Designing a minibinder for a Wzt C-terminal domain

The target is a bacterial Wzt C-terminal domain-containing protein.

Target sequence: MNIQVAVLCDAATDDNGKLNLLGAFDTIFAPQLPAVHPQCAVALRVTFMSGDEGDRKLKLNFVNADGKSIMPPIEIPVAVTFPDDAHFVTRNFIVNIQGLKFPEAGLYSVDVRLDDKSQAAIPLWIKNLPPRAVA

Starting binder: SRESLLELAQKNQEKNNKIFELAKKLYAKELKGKSEDDIDALILINVSGDKPPLVVIRYKDDDEPTVVYYLYDKDKGKFIATVVKKDDDDDDD

All structures and binding effects described here are computed predictions, not measurements.

Would I45M+S48D+D88K disrupt the starting binder's hold on the target? Prediction: yes, binding weakens. In the binder's first strand, M45 covers target I74, I76 and V95 as isoleucine did, while position 88 has no lasting contact. Just past that strand, D48 loses serine's hydrogen bonds to the backbone of target N92 and brings a negative charge near target D14. That is a plausible cause, though the mutations are not separated. The starting binder remains the reference, the best design so far.

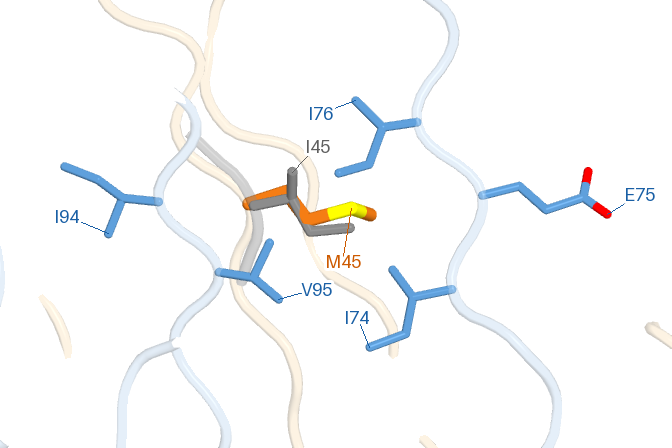
I45M beside target I74, E75, I76, I94 and V95, with the old side chain gray, the new one orange and target residues blue. Dashes in these pictures mark polar contacts in a single prediction; some don't hold up in repeat predictions, and the text doesn't count them.

Would the D87A variant bind more weakly than the reference, or more strongly? Prediction: probably neither. This binder loop position has no steady partner on the target with either side chain. Binder R58 slips off target M71 at no apparent cost, and the reference stays.

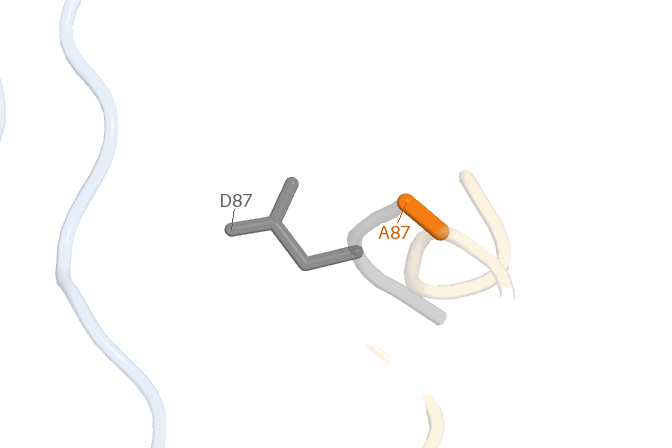
D87A, with the old binder laid onto the new pose and no target residue near enough to draw.

Briefly, what does L44F do to binding? Prediction: it impairs it. Both residues hydrogen-bond through their backbone to target N96, and the ring adds packing against target N96 and Q98. Elsewhere, binder Q13 stops resting against target Q39, so the extra bulk may unsettle the binder's first helix. Leucine is retained.

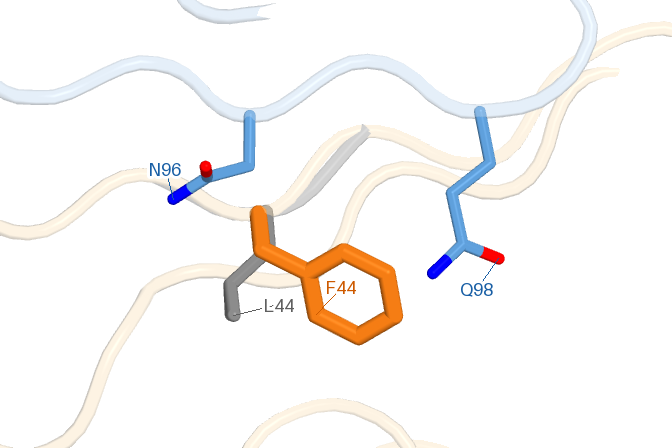
L44F with target N96 and Q98.

True or false: L8E strengthens binding? Prediction: false; binding is essentially unchanged. In the binder's first helix, leucine and glutamate alike only graze target T13 and N20. A position on the fringe of an interface can often leave a charge in water, which may explain the tolerance. The mutation is not kept.

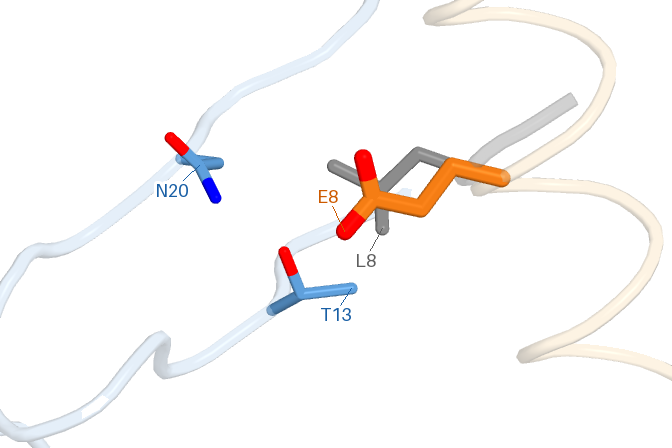
L8E with target T13 and N20.

Would D40T+L44Y+D93N disrupt binding? Prediction: yes, binding suffers. Binder T40 gives up aspartate's salt bridge with target K101, Y44 adds packing and a hydrogen bond at target N96, and position 93 stays unengaged. Binder N12 moves from target A12 and T13 toward A11. As with L44F, an aromatic residue at 44 accompanies altered helix contacts, although here it cannot be blamed alone. The reference stands.

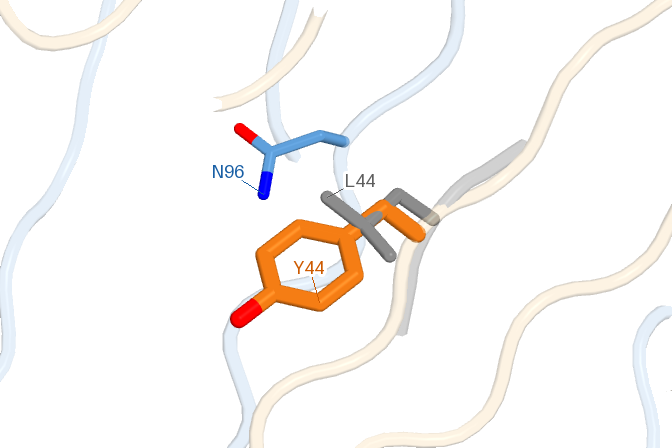
L44Y with target N96.

Would N12D+D40N+D88E bind more weakly than the reference, or more strongly? Prediction: the two are roughly equal. Binder D12 still lies against target T13 but loses the hydrogen bond to the backbone of target A12. Binder N40 forfeits the salt bridge with target K101, and position 88 still lacks a partner. Neither polar interaction appears essential, at least in this combination, and nothing is carried forward.

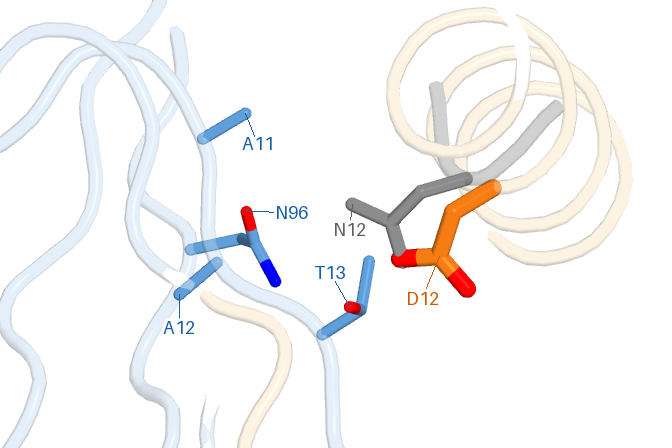
N12D with target A11, A12, T13 and N96.

In short, how does N12T affect binding? Prediction: it improves it. This helix residue trades its hydrogen bond to target A12 for packing against target A11, while staying on T13. Binder L8 and A9 now reach target L22, and binder Q13 bonds to the backbone of target D10. The compact, partly nonpolar threonine may let the helix settle more snugly. This variant becomes the reference.

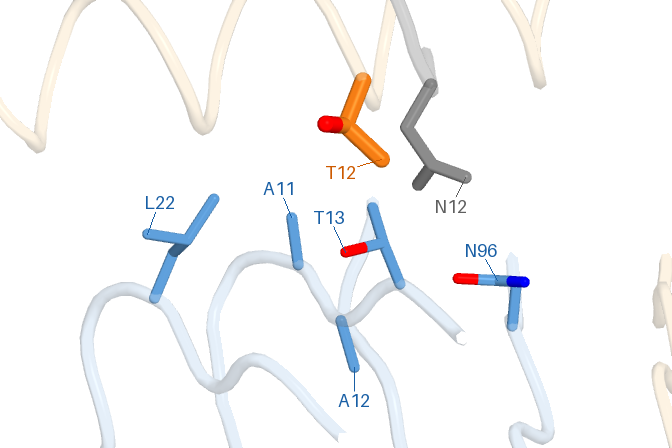
N12T with target A11, A12, T13, L22 and N96.

True or false: K85M strengthens binding? Prediction: false; binding gets weaker. Neither side chain at this binder loop position holds onto the target, so direct contacts do not explain the result. The helix loses its new packing on target A11 and L22, while binder D40 pairs with target K101 and binder V67 meets target P72. Lysine stays.

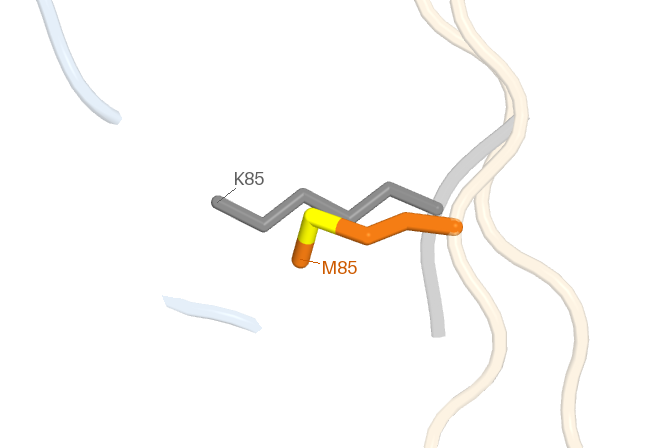
K85M, with the old binder laid onto the new pose and no target residue within drawing range.

Would S48T disrupt binding? Prediction: yes, it weakens binding. Threonine preserves serine's hydrogen bonds to target R91 and N92 and adds one to target D14, while its packing shifts from N92 to R91. The contacts offer no clear reason for the decline, though a branched side chain may fit this binder loop less comfortably. Serine is retained.

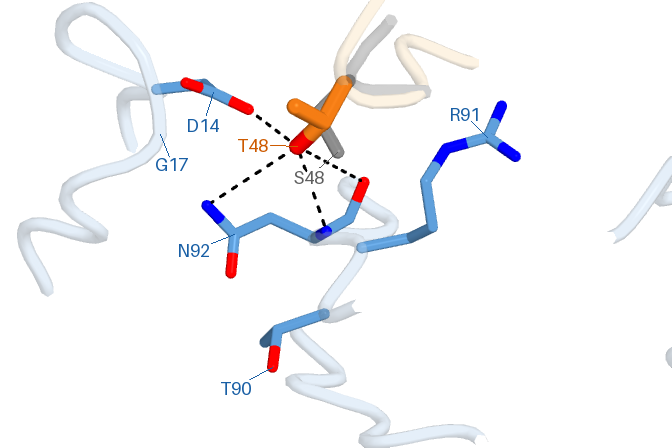
S48T with target D14, G17, T90, R91 and N92.

Would the I43V variant bind more weakly than the reference, or more strongly? Prediction: more weakly, most likely. Valine, one carbon smaller, meets the same target residues, I74 and I97, from the binder's first strand. Binder R58 loses a hydrogen bond to the backbone of target P73, hinting at an indirect effect. The reference is unchanged.

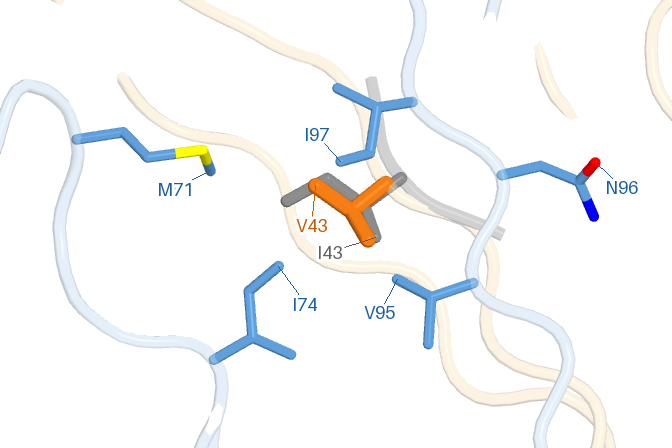
I43V with target M71, I74, V95, N96 and I97.

Briefly, what does S48A do to binding? Prediction: it impairs it greatly. Alanine lacks only serine's hydroxyl, yet the hydrogen bonds to target R91 and N92 vanish, including those made by the binder's backbone. The helix also loses contacts with target D10, A11 and L22. The hydroxyl probably helps hold this loop in position for backbone pairing. The variant is set aside.

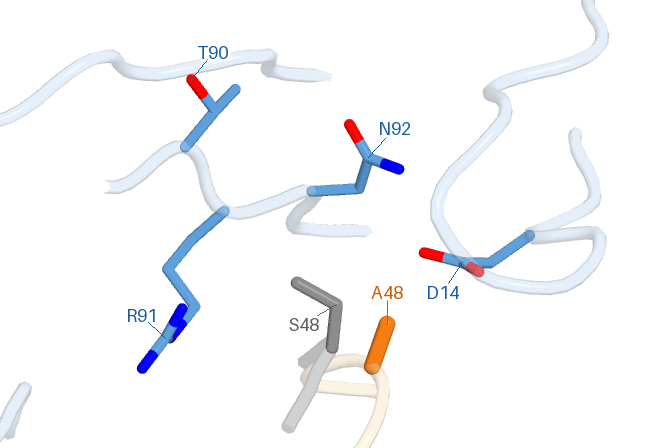
S48A with target D14, T90, R91 and N92.

True or false: R58F strengthens binding? Prediction: true, binding improves. In the binder's second strand, arginine rests on target P72 and hydrogen-bonds to the backbone of P72 and P73. Phenylalanine gives up those bonds and lies against target M71 and P72, a nonpolar patch that plausibly suits a ring better than a charge. Binder V67 joins it on P72, and binder L44 gains a hydrogen bond to target N96, although several helix contacts that came with N12T fade. The reference now carries N12T+R58F.

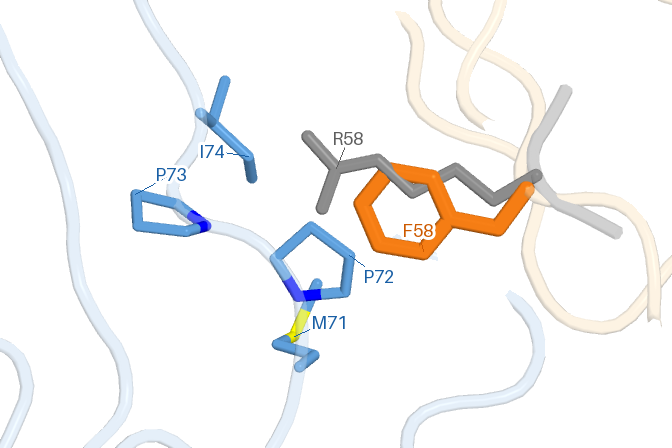
R58F with target M71, P72, P73 and I74.

Would S48P disrupt binding? Prediction: yes, severely. Proline leans on target R91 and F93 but makes none of serine's hydrogen bonds to target N92, and binder V47 comes off F93. With neither a backbone NH nor a hydroxyl, proline has no hydrogen-bond donor, which likely accounts for the damage. Serine stays.

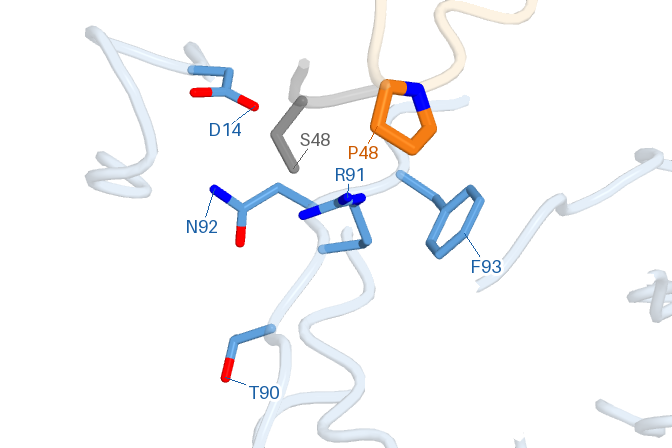
S48P with target D14, T90, R91, N92 and F93.

Would the V56I variant bind more weakly than the reference, or more strongly? Prediction: probably more weakly. Valine, in the binder's second strand, has no stable target contact, and isoleucine merely brushes target I74 and E75. Binder V67 leaves target P72, and binder Y69 loses its hydrogen bond to the backbone of target E75. The added bulk may displace these neighbours, and the mutation is dropped.

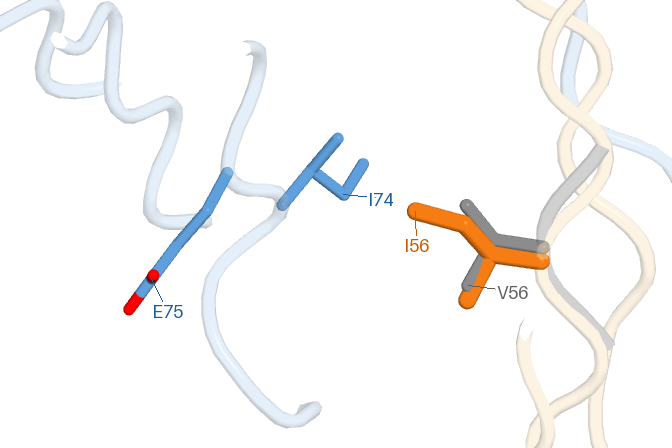
V56I with target I74 and E75.

In short, how does I43V affect binding with F58 now in the binder? Prediction: it impairs it again. Valine still touches target I74 and I97, but binder L44 loses its extra hydrogen bond to target N96, and binder V67 parts from target P72. Once more the visible losses lie away from the mutated residue. The reference holds.

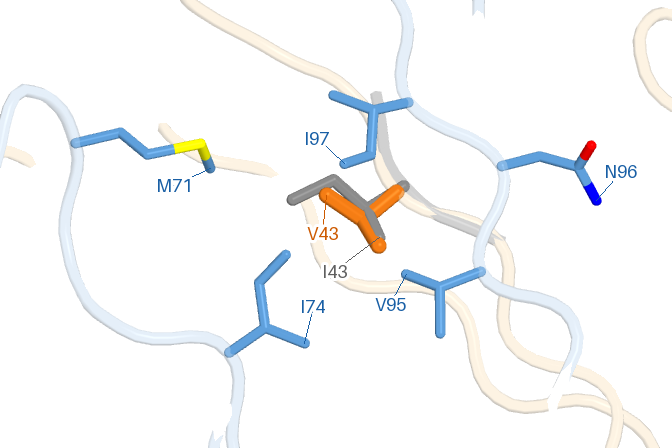
I43V with target M71, I74, V95, N96 and I97.

True or false: L5V+S35T+I43A strengthens binding? Prediction: true, binding improves. In the helix, binder position 5 moves from target L22 to N20, while binder L6 takes over L22 and binder L8 reaches target D15. Loop position 35 stays out of steady contact. Binder A43 only skims target I74 and I97, where isoleucine packed, but binder F58 now reaches I74. Alanine may make room for the ring, or the rearranged helix may offset a loss at 43; no single mutation can be credited. All three enter the reference.

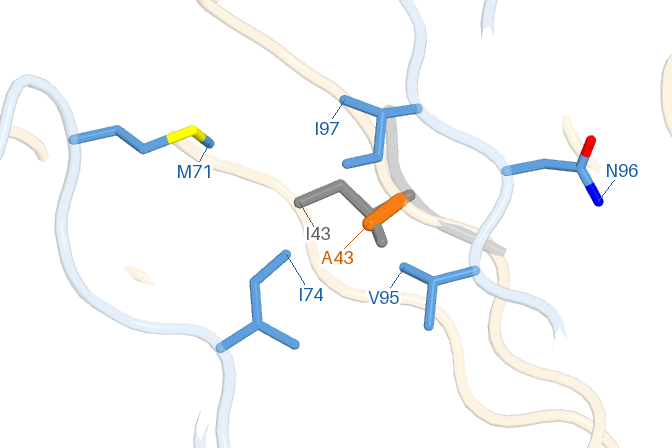
I43A with target M71, I74, V95, N96 and I97.

Would L31Y+V47D+S48P disrupt binding? Prediction: yes, binding weakens. Binder loop position 31 has no steady contact either way, and D47 stays on target F93, setting a charge against a nonpolar ring. Binder P48 again loses the hydrogen bonds to target N92. Its earlier showing makes proline the leading suspect, though the other mutations may contribute. None is kept.

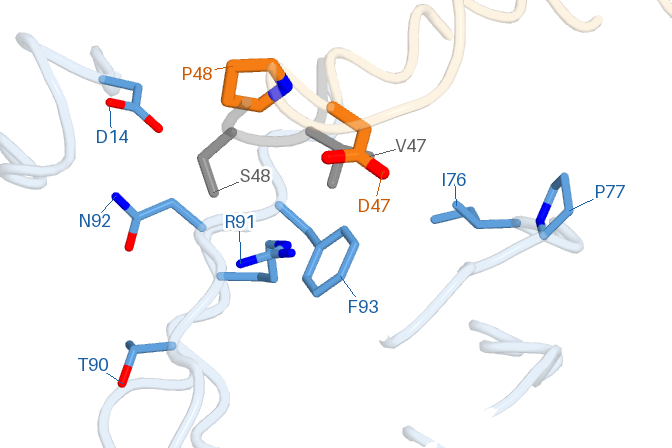
S48P and V47D with target D14, I76, P77, T90, R91, N92 and F93.

The best design overall carries L5V+N12T+S35T+I43A+R58F. It is predicted to bind far better than the starting binder, and its interface is modelled with confidence.

Final binder: SRESVLELAQKTQEKNNKIFELAKKLYAKELKGKTEDDIDALALINVSGDKPPLVVIFYKDDDEPTVVYYLYDKDKGKFIATVVKKDDDDDDD

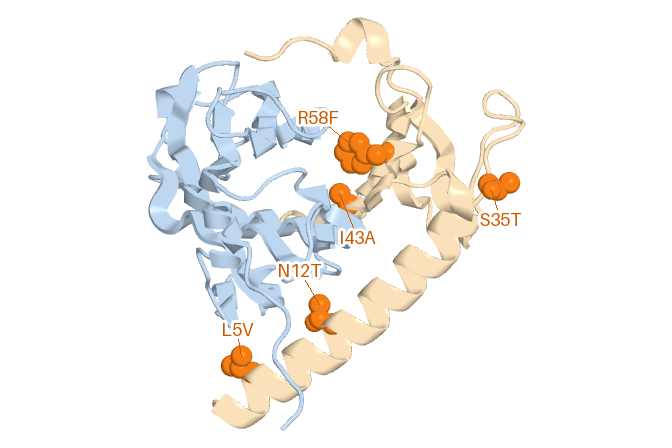
The final complex, with the target pale blue, the binder pale orange and side chains that differ from the start as orange spheres.

What does this target want from a binder? The predictions favor a strand that pairs with the target's own, with binder L42, L44, N46 and S48 bonding backbone to backbone with target Q98, N96, I94 and N92. Serine is the preferred residue at 48: threonine does worse, and alanine or proline alone does far worse. Aspartate there, close to target D14, is also suspect. Leucine is favored over an aromatic ring at binder position 44.

Around that pairing, the predictions favor nonpolar packing. Binder I45 covers target I74, I76 and V95, and binder V47 meets target F93. Phenylalanine outdoes arginine at binder position 58, where it ends up against target M71, P72 and I74, with binder P65 and V67 also on P72. Binder Y69 adds a hydrogen bond to the backbone of target E75. Enlarging binder V56 to isoleucine is disfavored, as is valine at 43, while alanine at 43 is supported only alongside L5V+S35T.

On the helix, the predictions favor threonine over asparagine at binder position 12, against target T13. Nonpolar binder residues complete this face, with V5 on target N20, L6 on L22, the more tolerant L8 on T13 and D15, and F20 on N96 and Q98. The mutations tried in the binder's charged tail bring no predicted gain.